Substitutions in a minibinder against a Shinella DUF6894 protein

The surface covered by the binder ran along a helix of the target, across neighbouring strands and onto the flanking loops, mixing acidic side chains with nonpolar ones. The target was the DUF6894 domain-containing protein of Shinella sp. WSJ-2, possibly a single domain of it, and the binder had 71 residues. Nothing here was measured; all structures and outcomes were computed.

Target sequence: MPRFYFHIRDGDVHEIDPDGLEFASLEDAVVDARKAAREMLAEKLIANEHIDGQRFEIADETGNVVETVPFKSVLRLN

Starting binder, the initial lead: SELRRARIFLYRNSNGDRVAYIRYEVDGEEYSVALYVLASDPNEVRVTKSKNVPLSKELIEKAIERARRLR

Here is the predicted structure of the unmutated complex.
Amino acid sequence: MPRFYFHIRDGDVHEIDPDGLEFASLEDAVVDARKAAREMLAEKLIANEHIDGQRFEIADETGNVVETVPFKSVLRLN
Amino acid sequence: SELRRARIFLYRNSNGDRVAYIRYEVDGEEYSVALYVLASDPNEVRVTKSKNVPLSKELIEKAIERARRLR
Repeated sequence: MPRFYFHIRDGDVHEIDPDGLEFASLEDAVVDARKAAREMLAEKLIANEHIDGQRFEIADETGNVVETVPFKSVLRLN
Repeated sequence: SELRRARIFLYRNSNGDRVAYIRYEVDGEEYSVALYVLASDPNEVRVTKSKNVPLSKELIEKAIERARRLR
């Protein structure tokens, strides 16, 4: 199963995911990344933190970013 | 029970704390723990976790170590 890495970018700050996780497909990895983003945003809301420009950059084993998930994109707003 | 699929996500929050957000699986259920190395006192760690989270001391210690290395 392919391994994907969920790096976090926020402006010029880039935090590497050194672990990664195996998924059956990129589509499954994107579903998981959106769920993680929802959880992390919920934690920020409880902590009364600013919600800003964080995004996951989903990379494959060669280091290529194959998908991007802005944290805000997982919110259902009017 | 066996801990699996552990990942540690690292970032700085808006208060300047160094945060390690851990996602892992035990017996088919997903759990999360947020660890905050406080900007106001870098020797202090605040922990928030989901209900009835099984604790992995090794994973928590690794996450704190990684969080403290953030710039």

Every substitution was made in the binder, on the current lead.

Trial 1 combined Arg7 to Tyr with Tyr36 to Lys. Arg7, on the first strand, had formed a salt bridge with target Asp32 and packed against Gly20 and Leu21; Tyr36, on the third, had hydrogen-bonded to target Glu43. Bearing these substitutions, the binder was predicted to bind far less strongly. No reliable pose emerged, and either change could have been responsible.

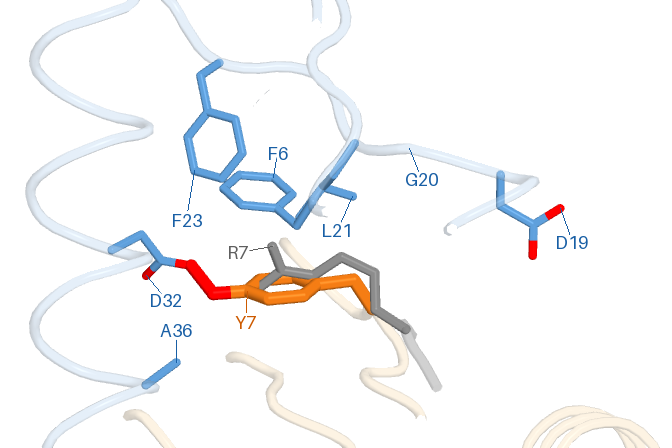
Arg7 to Tyr near target Leu21 and Asp32, with the old side chain gray, the new one orange and target residues blue. Here and below, any dashes link polar atoms that lie close in one sampled model; a bond that most other predictions lack is treated as absent in the text.

Trial 2 changed Leu70 to Phe in the terminal loop, where leucine rested against target Glu15. The prediction was a regression from the current lead. Phenylalanine touched the same glutamate, and binder Arg7 left target Gly20, which hardly explained the decline.

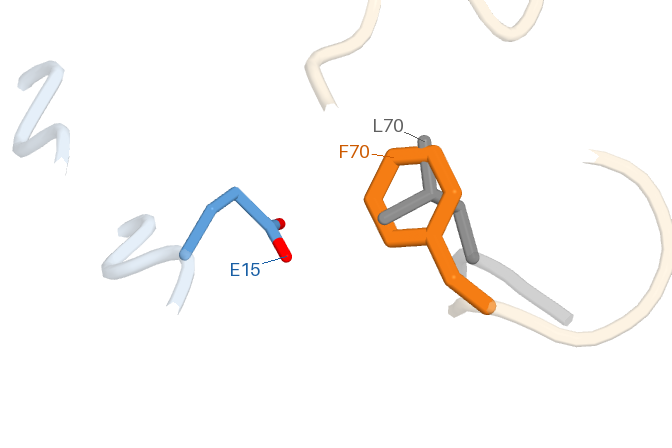
Leu70 to Phe with target Glu15.

Trial 3 changed Arg23 to His on the second strand. Arginine had bridged target Asp32 and Glu39 and packed on Ala36, close to the like-charged Lys35. With this substitution, predicted affinity fell steeply. Histidine managed only a hydrogen bond to Glu39, probably being too short and too weakly charged to span the acidic pair.

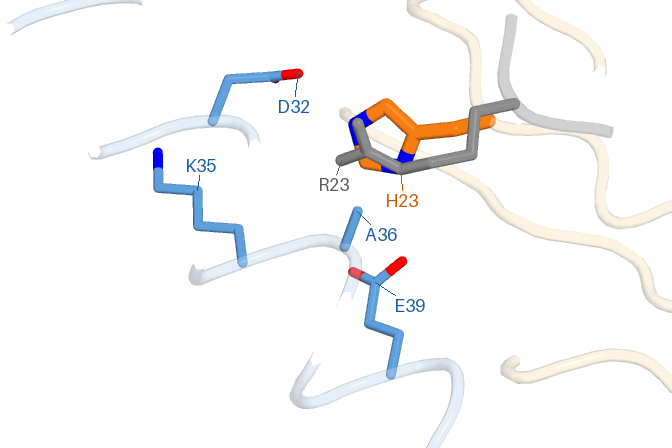
Arg23 to His with target Asp32, Lys35, Ala36 and Glu39.

Trial 4 changed Tyr21 to Phe, also on the second strand. Tyrosine had hydrogen-bonded to target Glu39 and lain against Glu39 and Met40. The binder with Phe21 was predicted to outbind the current lead, and replaced it. The ring packed on target Glu39, Met40 and Glu43, suggesting that nonpolar contact mattered here and that the hydroxyl had not repaid the cost of shedding water.

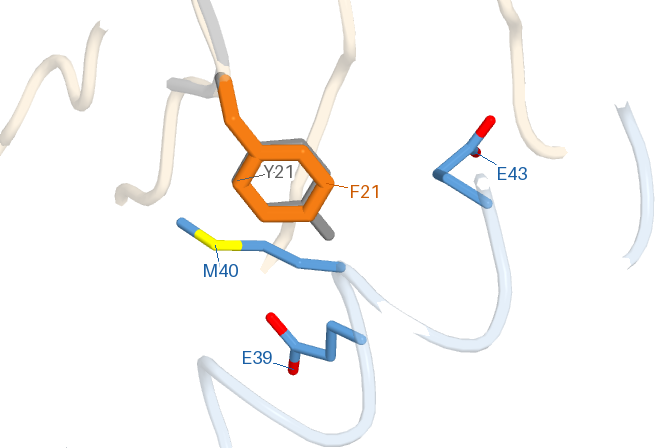
Tyr21 to Phe with target Glu39, Met40 and Glu43.

Trial 5 paired Ala34 to Lys, on the third strand, with Thr48 to Met, in a loop. Both original residues had touched target Glu43, threonine through a hydrogen bond. Relative to the current lead, this made a much poorer predicted binder. The model found no dependable placement; perhaps one or both longer side chains crowded the helix.

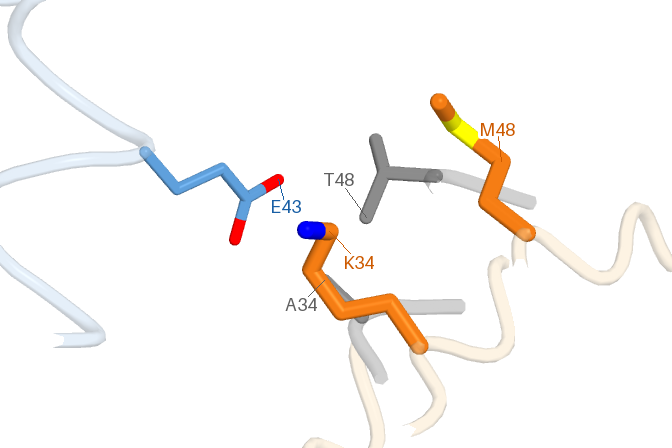
Ala34 to Lys and Thr48 to Met with target Glu43.

Trial 6 tried Leu70 to Phe on the Phe21 lead, where leucine still met target Glu15. Bearing this substitution, the binder was expected to bind less strongly. The ring found no new partner, and binder Ser14 lost its hydrogen bond to the backbone of target His50, though any causal link was unclear.

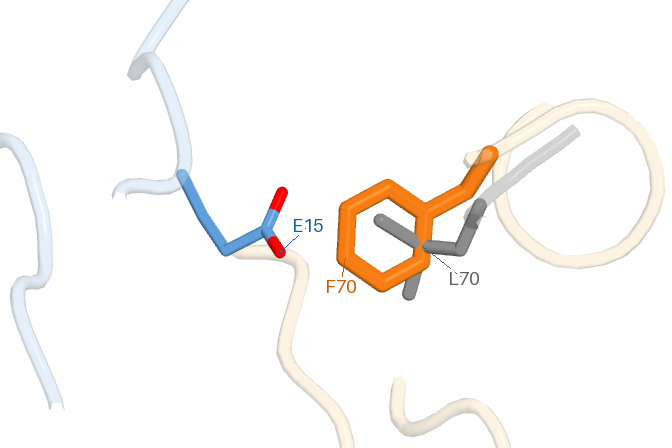
Leu70 to Phe beside target Glu15.

Trial 7 combined Leu10 to Val with Lys51 to Glu. Leu10, on the first strand, had grazed target Ile8 and Glu15, while loop residue Lys51 had no lasting contact. The prediction was essentially no change, and the lead was kept. Both replacements remained peripheral. The backbone hydrogen bond from binder Ile8 to target Asp19 disappeared, apparently at little cost.

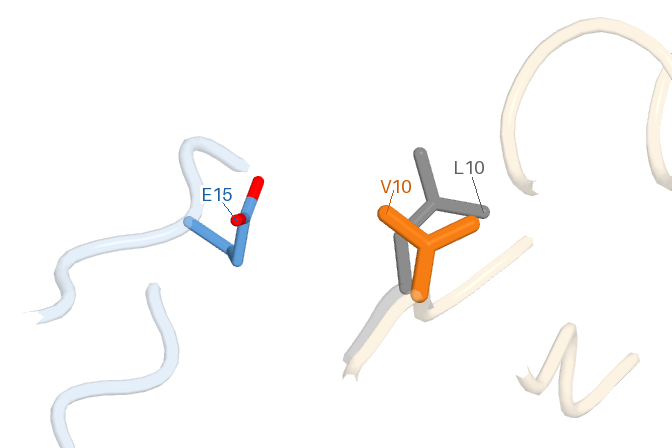
Leu10 to Val with target Glu15.

Trial 8 combined Phe21 to Arg with Arg66 to Leu. Phe21 had lain across target Glu39, Met40 and Glu43, and Arg66, on the binder's helix, had formed a salt bridge with target Asp19. Where these changes were made, modelled affinity dropped sharply. The pose shifted: Arg21 bridged Glu39 and Glu43 but left Met40, and Leu66 merely touched Asp19. The new charge pairs seemingly could not offset the combined losses.

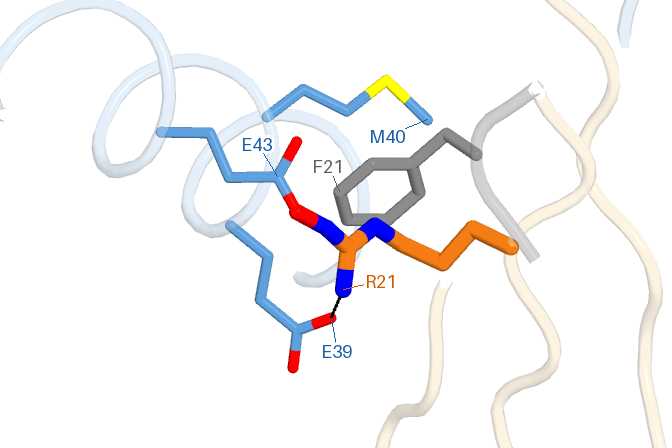
Phe21 to Arg with target Glu39, Met40 and Glu43.

Trial 9 changed loop residue Ser14 to Asp. Serine had packed on target His50 and hydrogen-bonded to its backbone. The binder with Asp14 roughly matched the current lead in predicted binding and was not adopted. Aspartate kept those contacts, bonded further to His50 and touched target Glu49, whose like charge may have cancelled any gain.

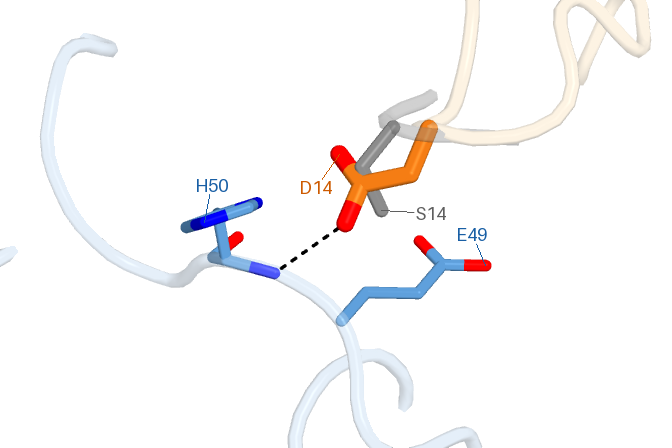
Ser14 to Asp with target Glu49 and His50.

Trial 10 paired Arg7 to Phe with Leu10 to Lys. Arg7 had bridged target Asp32 and lain along Asp19, Gly20 and Leu21; Leu10 had only brushed target Ile8 and Glu15. Relative to the current lead, the pair made a far poorer predicted binder. As in trial 1, an aromatic at position 7 accompanied an uncertain pose, but its effect was not isolated.

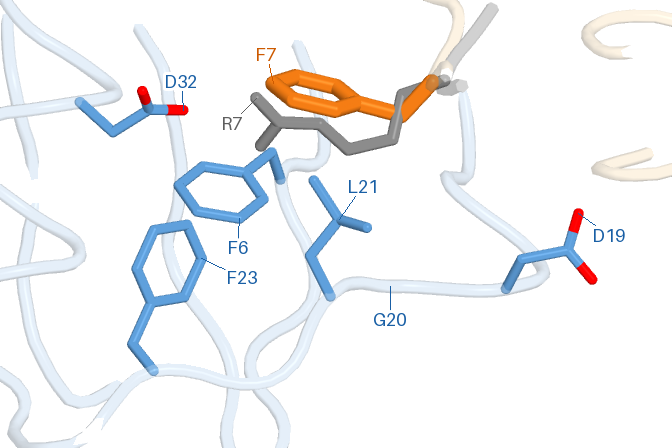
Arg7 to Phe with target Asp19, Gly20, Leu21 and Asp32.

Trial 11 combined Phe21 to Tyr with Arg66 to Leu, altering the ring over target Met40 and the partner of target Asp19. Bearing these substitutions, the binder was predicted to bind much less strongly. Tyrosine regained its hydrogen bond to target Glu39, while Leu66 made no stable contact. The drop exceeded the gain of trial 4, suggesting that removing Arg66 added its own penalty.

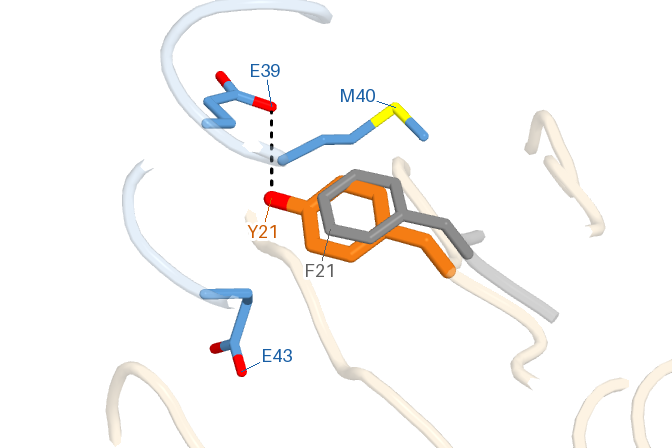
Phe21 to Tyr with target Glu39, Met40 and Glu43.

Trial 12 changed Arg7 to Ile alone, at the position that paired with target Asp32 and lined the Asp19 to Leu21 loop. The computed result was a large regression. Isoleucine packed on target Phe6 and Leu21 but could not form the salt bridge, implying that nonpolar packing was no replacement for the charge.

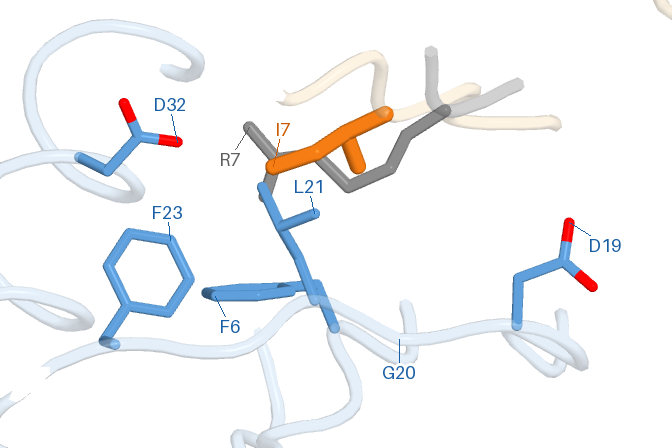
Arg7 to Ile with target Phe6, Leu21 and Asp32.

Trial 13 changed Arg66 to Tyr, again at the salt bridge to target Asp19. Here predicted affinity fell a long way. Tyrosine rested on target Pro18 instead. Together with the leucine variants, this suggested that the acidic loop preferred a long, positively charged neighbour.

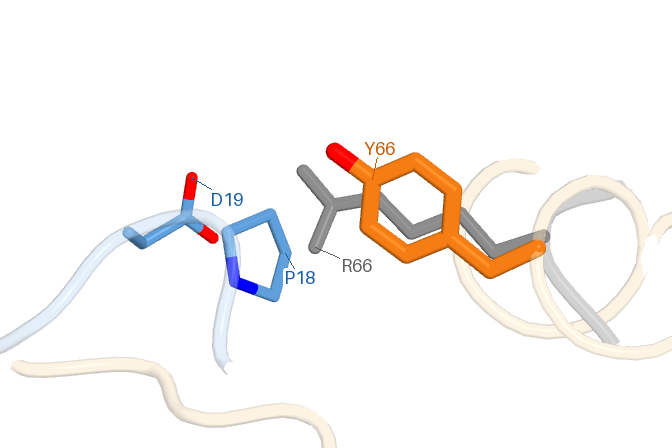
Arg66 to Tyr with target Pro18 and Asp19.

Trial 14 paired Arg5 to Phe with Asn13 to His. Loop residue Arg5 had packed on target Leu21, and Asn13, on the first strand, had hydrogen-bonded to target Glu49. This binder was predicted to underperform the current lead. Phe5 made no persistent contact, and His13 touched Glu49 without bonding, while binder Ser14 moved its hydrogen bonding from target His50 to Glu49. Either substitution could have caused the decline.

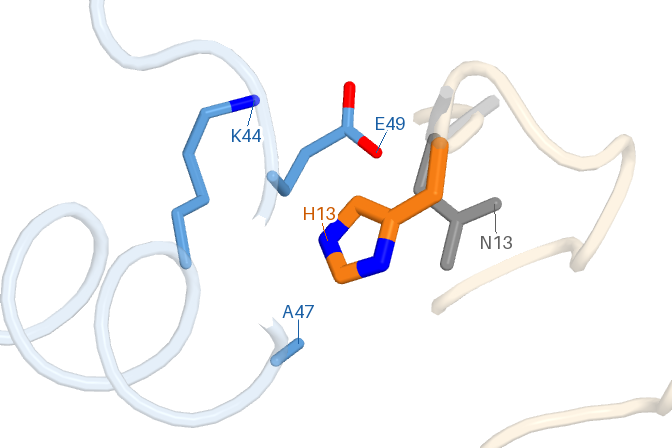
Asn13 to His with target Lys44, Ala47 and Glu49.

Trial 15 combined Leu10 to Pro with Thr48 to Ser. Leu10 had skimmed target Ile8 and Glu15, and Thr48 had packed and hydrogen-bonded against target Glu43. Relative to the current lead, the pair made a better predicted binder, and both were carried forward. Pro10 settled on Glu15, while Ser48 scarcely reached Glu43. Binder Lys62 took over the salt bridge to target Asp19, and Arg66 bonded to the backbone of target Ile16. This rearrangement may have helped, but neither substitution could be credited alone.

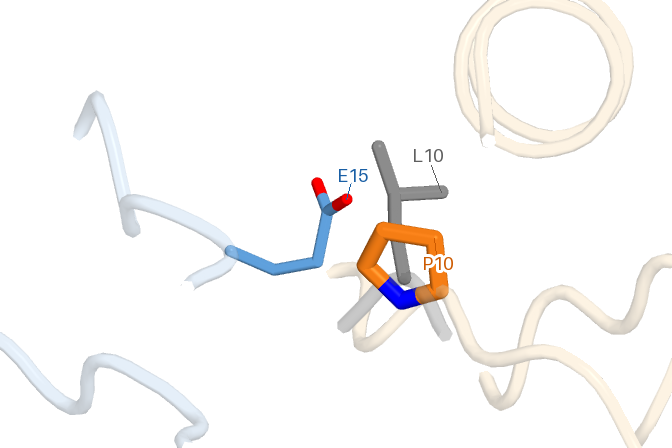
Leu10 to Pro with target Glu15.

Trial 16 applied Leu70 to Phe to this lead, with leucine still against target Glu15. Bearing the substitution, the binder was predicted to bind about as strongly, and the lead stood. The ring now reached target Val13 as well, which may explain why it was tolerated on this background.

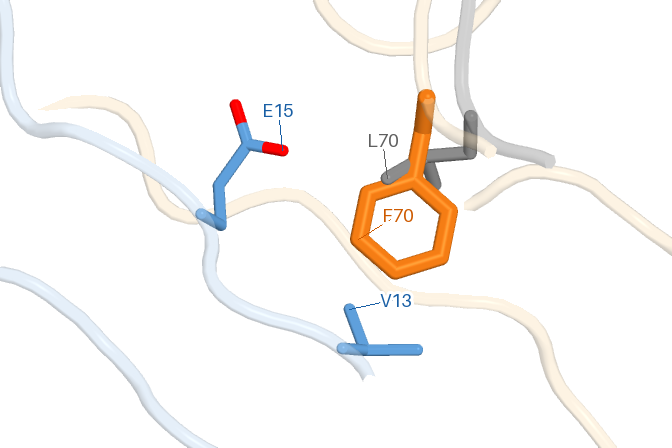
Leu70 to Phe with target Val13 and Glu15.

Trial 17 combined Arg7 to Met with Phe21 to Leu. Arg7 had engaged target Leu21 and Asp32, and Phe21 had covered target Glu39, Met40 and Glu43. The prediction was a severe regression. Met7 touched target Leu21, Phe23 and Asp32 without a salt bridge, Leu21 of the binder traded target Glu43 for Ala36, and binder Phe9 slid off target Ile8 and Met40. Given trial 12, the missing charge probably contributed.

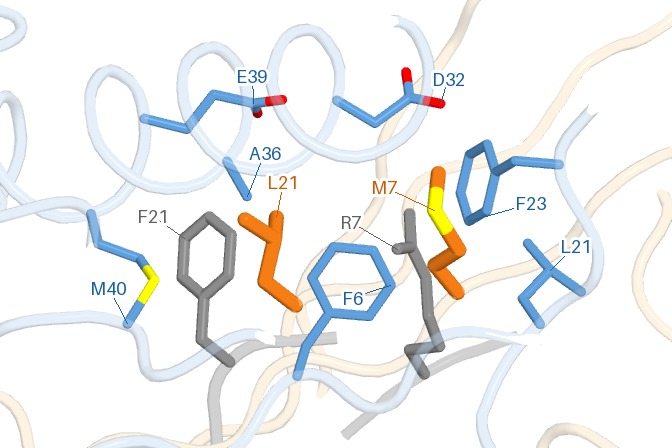
Arg7 to Met and Phe21 to Leu with target Leu21, Phe23, Asp32, Ala36, Glu39 and Met40.

Trial 18 paired Asn15 to Lys with Leu70 to Phe. Loop residue Asn15 had lightly touched target Glu49, and Leu70 had rested on target Glu15. With these changes, modelled affinity was roughly preserved, and neither was kept. Phe70 again reached target Val13, while Lys15 stayed marginal and formed no salt bridge, so it appeared to add little.

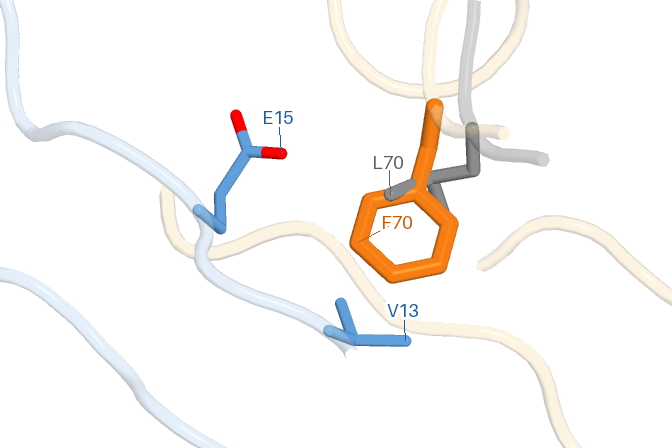
Leu70 to Phe beside target Val13 and Glu15.

Trial 19 changed Tyr36 to Ser, where tyrosine had packed on target Glu43 and hydrogen-bonded to it. The binder with Ser36 was predicted to fall far short of the current lead. Serine made no sustained contact, presumably because its hydroxyl lacked the reach and packing surface supplied by the ring.

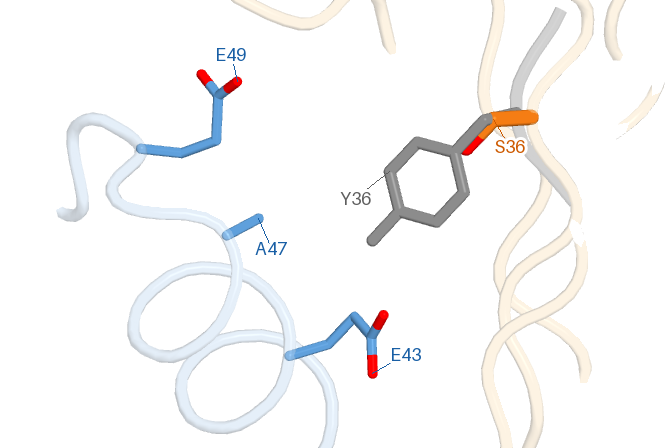
Tyr36 to Ser with target Glu43, Ala47 and Glu49.

The best design overall came from trial 15 and carried Leu10 to Pro, Tyr21 to Phe and Thr48 to Ser. It was predicted to bind far better than the starting design, with a confidently modelled interface.

Final binder: SELRRARIFPYRNSNGDRVAFIRYEVDGEEYSVALYVLASDPNEVRVSKSKNVPLSKELIEKAIERARRLR

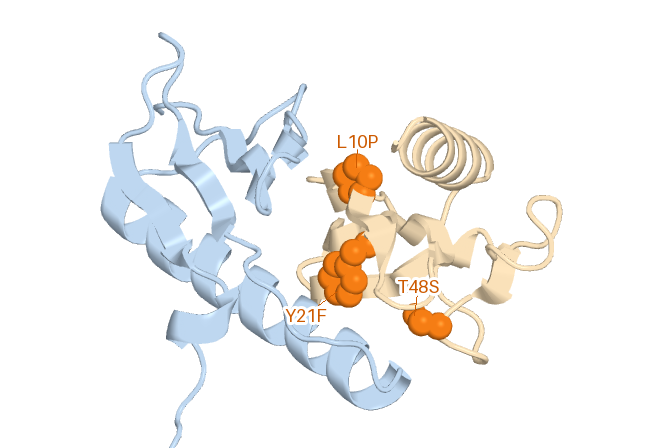
The whole final complex, with the target pale blue, the binder pale orange and side chains differing from the start as orange spheres.

The predictions favored a nonpolar centre bordered by long positive side chains. Binder Phe9, Tyr11 and Phe21 gathered around target Met40, with Phe9 also reaching target Phe6, Ile8 and Phe56, although positions 9 and 11 were never varied. Phenylalanine was preferred to tyrosine at 21, whereas tyrosine suited position 36, against target Glu43. Arginine was favored at 7 for target Asp32, at 23 for target Asp32 and Glu39, and at 66 for the loop holding target Asp19, alongside binder Lys62. Pro10 and Ser48 were favored as a pair, while the changes tried at 14, 15, 51 and 70 brought no predicted gain. The predictions argued most strongly against replacing those arginines with uncharged residues or shortening Tyr36, and also against lengthening positions 34 and 48 together.